# Antibody Fv variants against the thiosulfate sulfurtransferase GlpE

Target, bacterial GlpE: MAKNHSPRFLEIVNSAKSRVPECTVQDVKSRRDKGEEFILIDVREDKEFNKGRIPGAIHLGKGIIERDVEQLVPDTSTLLILYCGGGFRSALAADNLQTMGYTNVISMDGGFSGWKSADYEIETE

Starting Fv: VH: QVQLVQSGAEVKKPGSSVKVSCKASGYTFTYHRISWVRQAPGQGLEYLGYIQPRSGNTNYNDKFKGRVTITADKSTSTAYMELSSLRSEDTAVYYCARLVLLGVSGYRAVWGQGTMVTVSS VL: DVVMTQSPLSLPVTLGQPASISCRSSQSVNERYANLFLYWFQQRPGQSPRRLIYKASKLDSGVPDRFSGSGSGTDFTLKISRVEAEDVGVYYCMQLHKGQLTFGQGTKLEIK

Computed backbone of the complex, before any changes:
């Protein structure tokens, strides 16, 4: 059963999604299989990331990504694909990165839950 | 197979410039940045800068800012590094490299064979 | 400016014995991300450098498992459990910080 989100949260998420390009879990899998360079960013909380993640993802939690992203990715034209659990937190983060001048930011709809449901490889380290 | 092939050795006089080429093959040139690193005889590795061929964006080591220009030609899959106002201490082997630094799986670091640049009177 | 300091700079080792090379970064500010950006390279005599380790501890493809990397924050270590003749060369740590690559001075490994 999908988690029920508060109406005010959904309002800002839907607004962000209207400005942010999105992709599917399958699109990300395809890009990886073709060897396309992009930076996959997990914006979930520390405990979520530590339990498992998409292989190759780097961790920039939703609460810090705006502060820290330039240190990791100074070239604002770099392809960034953000994901969270379901695609809501990542849409909000992607919207903020666009405001900061990142011109190639995509939120993966379906998130880590969708990745697991597709039975794709995960990294638990 | 991924390759970075560099132009041949050069002998230069102080005050002149050198331009070294780096032709990439075996992968999509615009997908990865190309970095330049040099090594003076008997010395360690020293970073000069990089270019992201897709955007044309560059990053330079401040030590060389103003003397180093890095460019890329997407139509020939070739990166270039130009060092101006040469001094004898610029004598070194110059490498280009495709370094996989962040967020990309399945890619290996690849180095060019090196280009010896000798600066002497 | 980040400075990467390696120790020792010269490392003579008896064949078959372990070797250990230390690398320290002058900056601790980005401890959360430091391991993501820490690399080890090997340069055999007369050759281009070769990447051995990425993310501080992950072996590159084709690198023998007698090599290992460890550390976090500002202090990192490369170990060779049993040195072989082909391990002769110079070893560099490298850190990416704010788009800049910084190499250590290098450690020359020789068989005594």
């Amino acid at each position: 059963m999908a988690k029920n989100h508060s109406p005010r949260f959904l309002e800002i998420v839907n607004s962000a999604k209207s400005r942010v390009p999105e992709c599917t879990v399958q699109d990300v899998k395809s890009r990886r299989d073709k060897g396309e360079e992009f930076i996959l960013i997990d914006v979930r909380e520390d405990k979520e990331f530590n339990k498992g993640r998409i292989p190759g993802a780097i961790h920039l939690g939703k609460g810090i990504i705006e502060r820290d992203v330039e240190q990791l990715v100074p070239d604002t034209s770099t392809l960034l694909i953000l994901y969270c659990g379901g695609g809501f937190r990542s849409a909000l983060a992607a919207d903020n990165l666009q405001t900061m001048g990142y011109t190639n930011v995509i939120s993966m709809d379906g998130g880590f839950s969708g990745w697991k449901s597709a039975d794709y490889e995960i990294e638990t380290e | 197979q991924v390759q970075l092939v560099q132009s041949g050795a050069e002998v230069k006089k102080p005050g002149s410039s050198v331009k070294v080429s780096c032709k990439a093959s075996g992968y999509t040139f615009t997908y990865h940045r190309i970095s330049w690193v040099r090594q003076a005889p008997g010395q360690g590795l020293e970073y000069l800068g990089y270019i992201q061929p897709r955007s044309g964006n560059t990053n330079y080591n401040d030590k060389f800012k103003g003397r180093v220009t890095i460019t890329a030609d997407k139509s020939t899959s070739t990166a270039y590094m130009e060092l101006s106002s040469l001094r004898s201490e610029d004598t070194a082997v110059y490498y280009c490299a495709r370094l996989v630094l962040l967020g990309v799986s399945g890619y290996r670091a690849v180095w060019g064979q090196g280009t010896m640049v000798t600066v002497s009177s | 400016d980040v400075v990467m300091t390696q120790s020792p700079l010269s490392l003579p080792v008896t064949l078959g014995q372990p070797a250990s090379i230390s690398c320290r970064s002058s900056q601790s500010v980005n401890e959360r991300y430091a391991n993501l950006f820490l690399y080890w390279f090997q340069q055999r005599p007369g050759q281009s450098p070769r990447r051995l380790i990425y993310k501080a501890s992950k072996l590159d493809s084709g690198v023998p498992d007698r090599f290992s990397g460890s550390g976090s924050g500002t202090d990192f270590t490369l170990k060779i459990s049993r040195v072989e003749a082909e391990d002769v060369g110079v070893y560099y740590c490298m850190q990416l910080h704010k788009g800049q690559l910084t190499f250590g001075q290098g450690t020359k490994l020789e068989i005594k």

The site on GlpE includes the stretch from R32 to L40, with acidic E36 and E37, a hydrophobic patch around I58, L60 and L72, and the polar residues D46, D68, Q71, D75 and S77. Target residues have no prefix, while binder residues carry H: or L: for the heavy or light chain, each numbered sequentially. All structures and outcomes are computed predictions, and none has been confirmed by experiment. Each round mutates the parent, the best design so far.

1. What does H:N57H/H:V104K do to the starting design? It gives a poorer predicted binder. In the parent, H:N57 in CDR-H2 grazes D75 and S77, and H:V104 in CDR-H3 packs against E37. The variant cannot be placed reliably, so its contacts are unknown and neither mutation can be singled out.

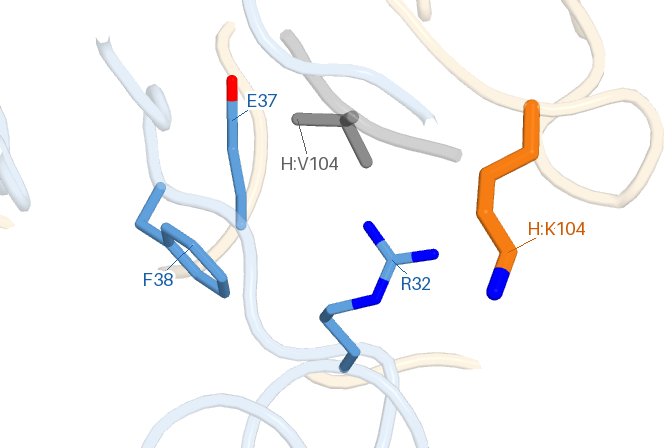
H:V104K near R32, E37 and F38, overlaid on the parent's pose, with the old side chain gray, the new one orange and target residues blue. The close-ups each come from a single predicted structure, whose polar contacts are dashed; the discussion ignores those that don't recur across predictions.

2. How does H:Y31K/H:G103L/L:Y33V fare? It ranks lower, with no dependable pose. The parent's H:Y31 in CDR-H1 rests on E36, and H:G103 skims F38, I39, L40 and G56. L:Y33 in CDR-L1 packs against L60, D68 and L72 and hydrogen-bonds to D68. Valine lacks that reach and the hydroxyl, which may contribute.

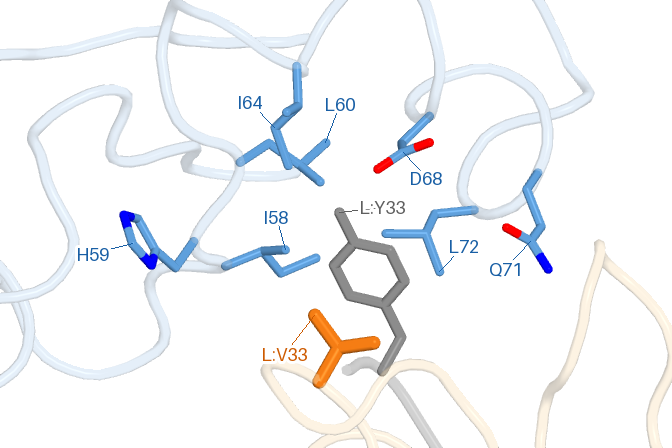
L:Y33V with L60, D68, L72 and neighboring target residues.

3. What follows from H:S105G/L:K98L? The pair is predicted to be helpful and is carried forward. Glycine gives up a faint contact with R32, while leucine in CDR-L3 brushes E70, Q71 and P74, where lysine had no steady partner. Elsewhere, H:Y31 gains packing on K34 and a backbone hydrogen bond with E37, and H:R54 forms a salt bridge with E36. These gains may outweigh the lost H:S55 bond to S77 and H:L102 packing on I39.

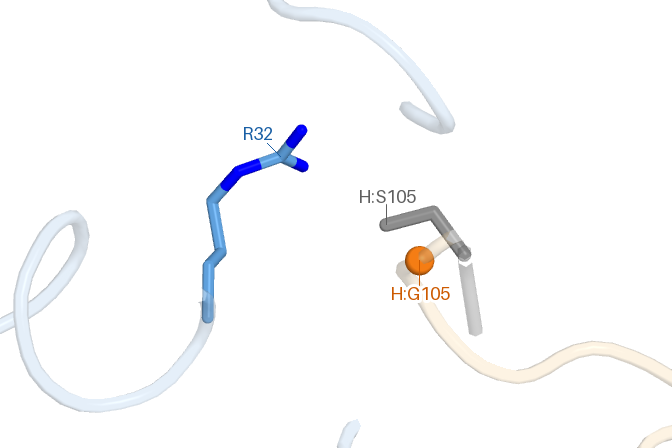
H:S105G beside target R32.

4. Where does H:G103E/L:L98A rank? It ranks lower than the parent. Glutamate packs against E37, which glycine only grazed, and alanine keeps light contact with Q71 and P74 but not E70. H:V104 loses its packing on L40, although L:L36 gains I58. Repulsion between the two glutamates is a plausible cause, but it is not tested alone.

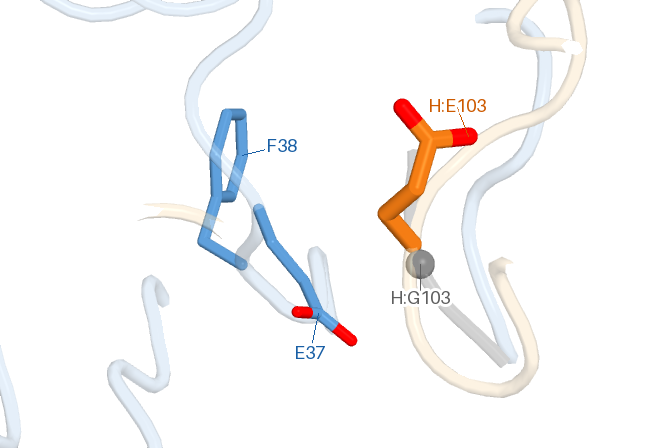
H:G103E with target E37 and F38.

5. What is the effect of H:Y31V/H:L102D? It is predicted to be strongly deleterious, and no reliable complex emerges. In the parent, H:Y31 lies against K34 and E36, and H:L102 against I58. Valine offers less surface than the ring, and aspartate probably suits a hydrophobic neighbor poorly.

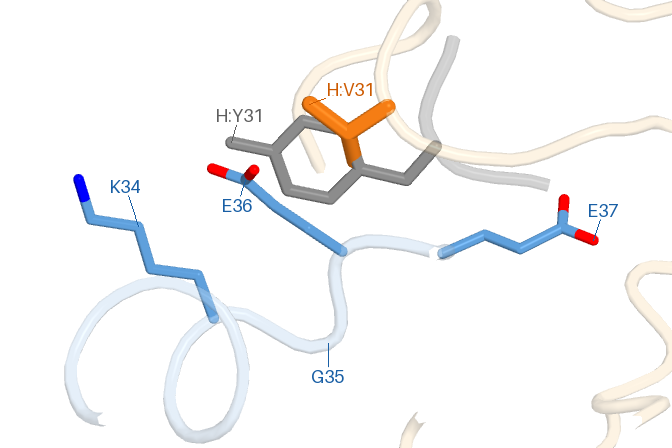
H:Y31V with target K34, G35, E36 and E37.

6. How does H:R33T/H:S55L/L:F37L compare? It is a far better predicted binder and becomes the parent. Threonine keeps the backbone hydrogen bond to E37 and adds another bond to it, suggesting that a short polar side chain fits here better than arginine, despite the nearby negative charge. H:L55 now packs on S77, and L:L37 covers L72 as phenylalanine did. H:N57 gains a bond to D75 and L:L98 settles against Q71, while H:H32 loses its bond to G35. The credit belongs to the set.

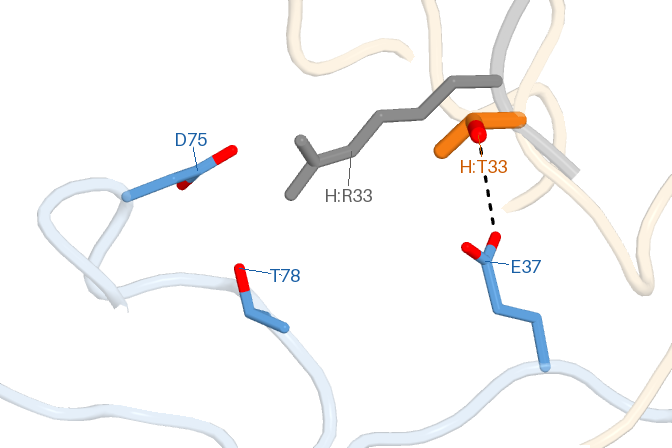
H:R33T with target E37, D75 and T78.

7. What happens with H:L102W/H:Y107R? The variant ranks far lower, and its placement is uncertain. The parent's H:L102 packs against L72, where tryptophan may be too bulky. H:Y107 lightly touches R32, so arginine could also bring like charges together.

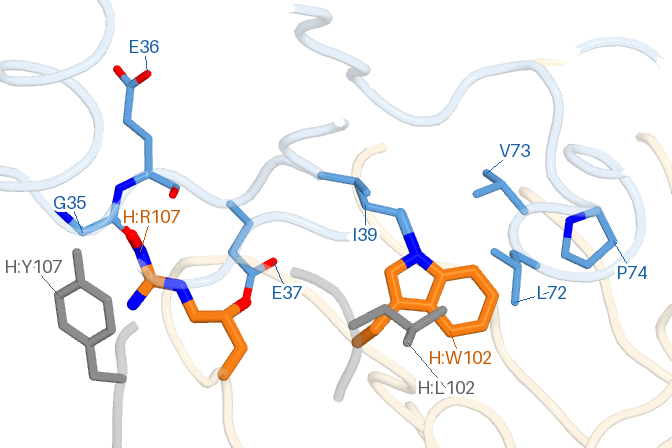
H:L102W/H:Y107R with target residues including E37, I39 and L72.

8. How does the design respond to H:R54Y/H:Y107F/L:L36T? The combination is predicted to be very harmful, leaving no trustworthy pose. Tyrosine cannot reproduce the salt bridge from H:R54 to E36, and threonine is smaller and more polar than the leucine covering I58 and L72. Either seems a likelier cause than removing a hydroxyl from H:Y107, which hardly reaches R32.

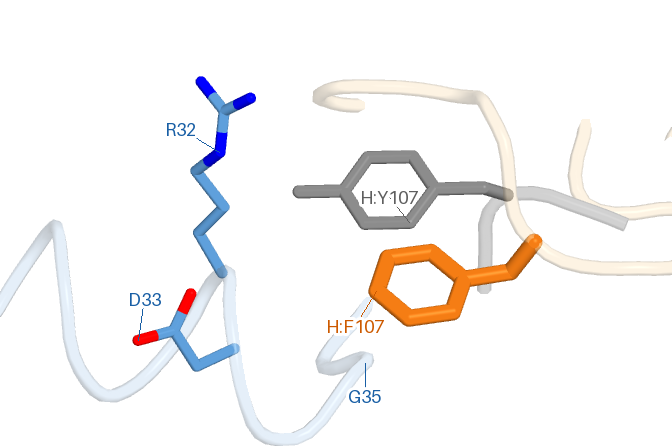
H:Y107F with target R32, D33 and G35.

9. What comes of H:T33A/H:Y50W/H:N57L? It is a much poorer predicted binder, without a settled pose. In the parent, hydrogen bonds link H:T33 to E37, H:Y50 to D75, and H:N57 to D75 and S77. The mutations remove both hydroxyls and the amide, probably leaving these polar target residues without good partners.

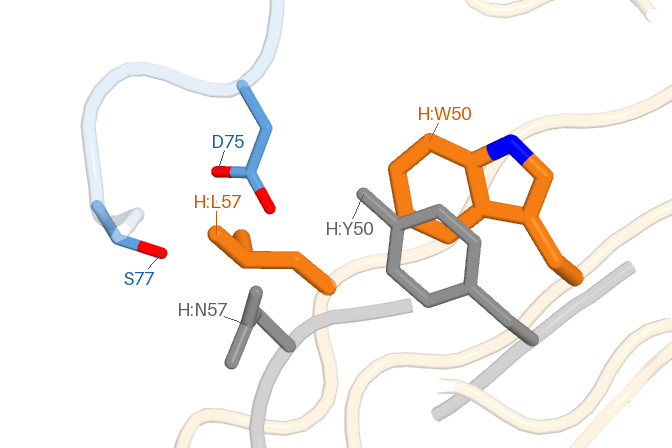
H:Y50W/H:N57L with target D75 and S77.

10. Where does H:Y31F/H:Y107S stand? It ranks higher and becomes the parent. Phenylalanine retains the packing on K34, G35 and E36 and the backbone bond with E37, so the hydroxyl appears dispensable. Serine trades a glancing contact with R32 for one with G35. Packing of H:L55 on S77 and L:Y33 on Q71 is lost, and the contacts do not explain the gain.

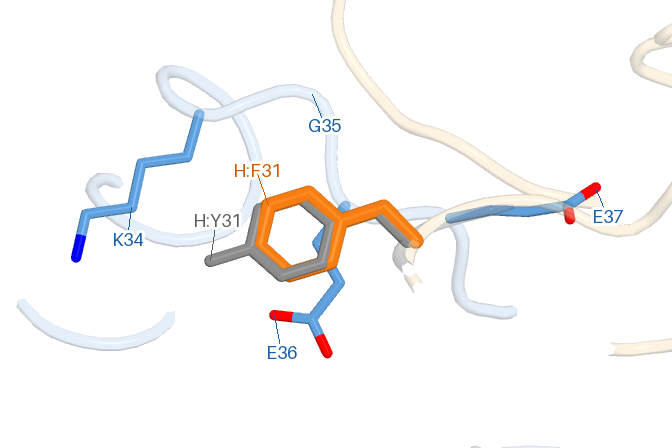
H:Y31F with target K34, G35, E36 and E37.

11. What does H:V104W/L:Y33T do? It is predicted to be highly deleterious. Valine nestles among R32, F38, L40 and G56, its backbone bonded to that of F38, whereas tryptophan keeps only R32. Threonine holds L72 but loses L60 and D68, and the bond from H:Y50 to D75 also goes. One replacement seems too large for its niche and the other too short.

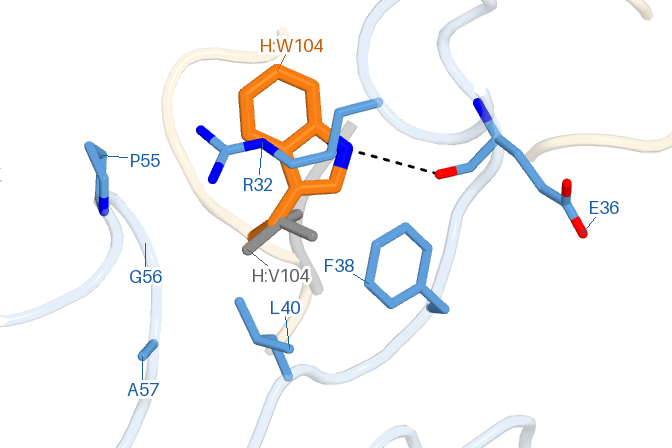
H:V104W with target residues including R32, F38, L40 and G56.

12. How does L:N30H/L:L36A fare? It ranks far lower and cannot be positioned with confidence. The parent's L:N30 only skims D68 and Q71, while L:L36 packs against I58 and L72. As in round 8, losing this leucine's hydrophobic surface may be costly, though neither round isolates it.

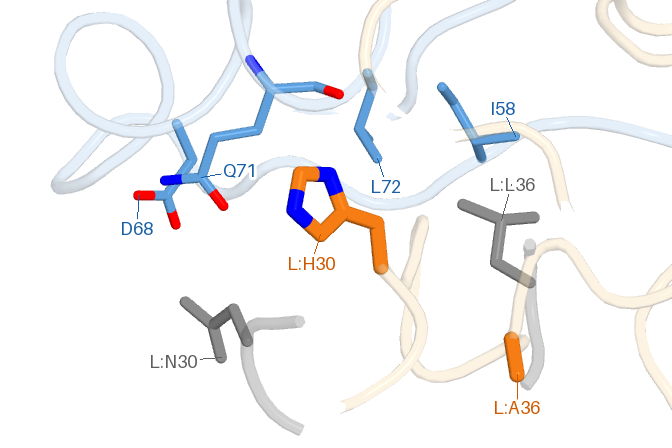
L:N30H/L:L36A overlaid on the parent's pose, with target I58, D68, Q71 and L72.

13. What results from H:H32Y/H:L55S/H:G106Y? The variant is a poorer predicted binder. H:Y32 keeps histidine's contacts with G35 and E37 and adds packing on G35. H:S55 and H:Y106 turn faint contacts into hydrogen bonds with S77 and R32, respectively, and H:Q52 and L:K58 gain polar contacts. However, H:F31 loses K34, H:Y50 loses D75 and H:V104 loses R32. The new contacts apparently fail to make up for those displaced.

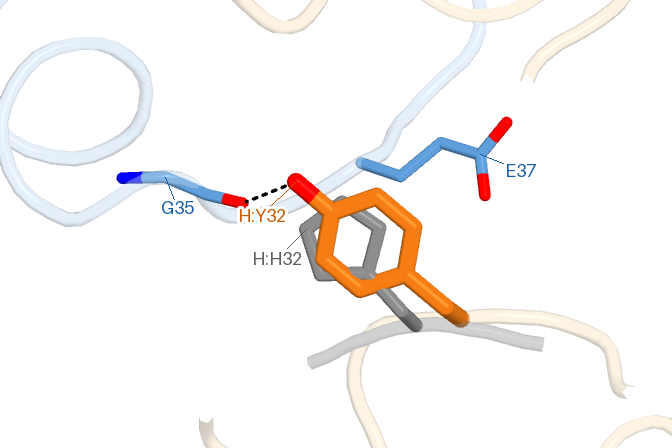
H:H32Y with target G35 and E37.

14. How does H:F31L/H:Y50R/L:N30D compare? It is predicted to be about neutral, and the parent stays. Leucine keeps E36 and the backbone bond with E37 but releases K34 and G35. Arginine loses tyrosine's bond to D75, and aspartate puts a like charge near D68. The salt bridges to E36 and D46 also disappear. New packing by H:T33 on E37 and L:Y33 on Q71 hardly explains why so much is tolerated.

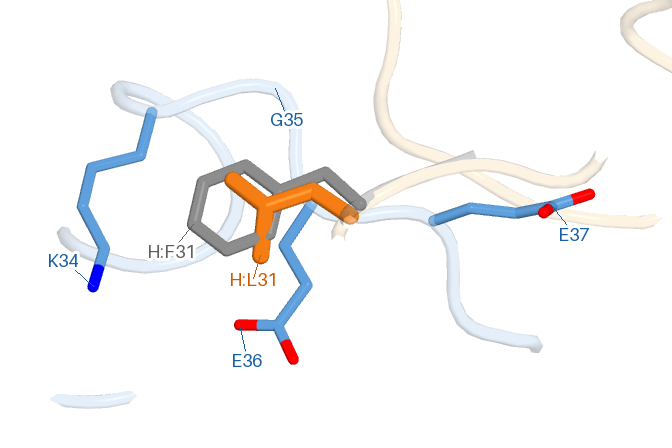
H:F31L with target K34, G35, E36 and E37.

The best design is that of round 10, a far better predicted binder than the start. It carries H:Y31F/H:R33T/H:S55L/H:S105G/H:Y107S/L:F37L/L:K98L.

Its sequence: VH: QVQLVQSGAEVKKPGSSVKVSCKASGYTFTFHTISWVRQAPGQGLEYLGYIQPRLGNTNYNDKFKGRVTITADKSTSTAYMELSSLRSEDTAVYYCARLVLLGVGGSRAVWGQGTMVTVSS VL: DVVMTQSPLSLPVTLGQPASISCRSSQSVNERYANLLLYWFQQRPGQSPRRLIYKASKLDSGVPDRFSGSGSGTDFTLKISRVEAEDVGVYYCMQLHLGQLTFGQGTKLEIK

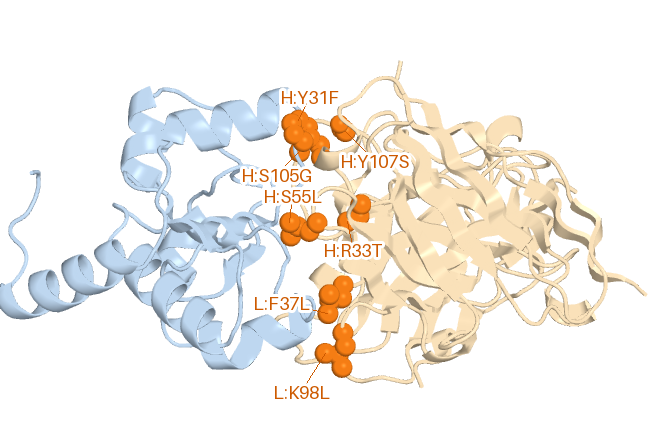
The whole final complex, with GlpE pale blue, the Fv pale orange and side chains that differ from the start as orange spheres.

What does GlpE want from a binder? Because mutations come in groups, the preference at each position is an inference. Along K34 to E37, the predictions favor a packing side chain such as H:F31, with H:H32 and a short hydrogen-bonding H:T33 beside it. They favor medium-sized aliphatic residues on the hydrophobic surfaces: H:V104 against F38 and L40, H:L102 against I39 and L72, and L:L36 and L:L37 around I58 and L72. L:Y33 supplies both a ring for L60 and a hydrogen bond for D68, and L:L98 rests on Q71.

Polar H:Y50 and H:N57 serve D75 and S77, while H:R54 and L:R32 pair with E36 and D46, although one variant sheds the H:Y50 bond and both salt bridges at no clear predicted cost. The predictions disfavor sets that put bulk or charge at H:102 to H:104, shrink L:Y33 or L:L36, or strip several hydrogen-bonding groups at once.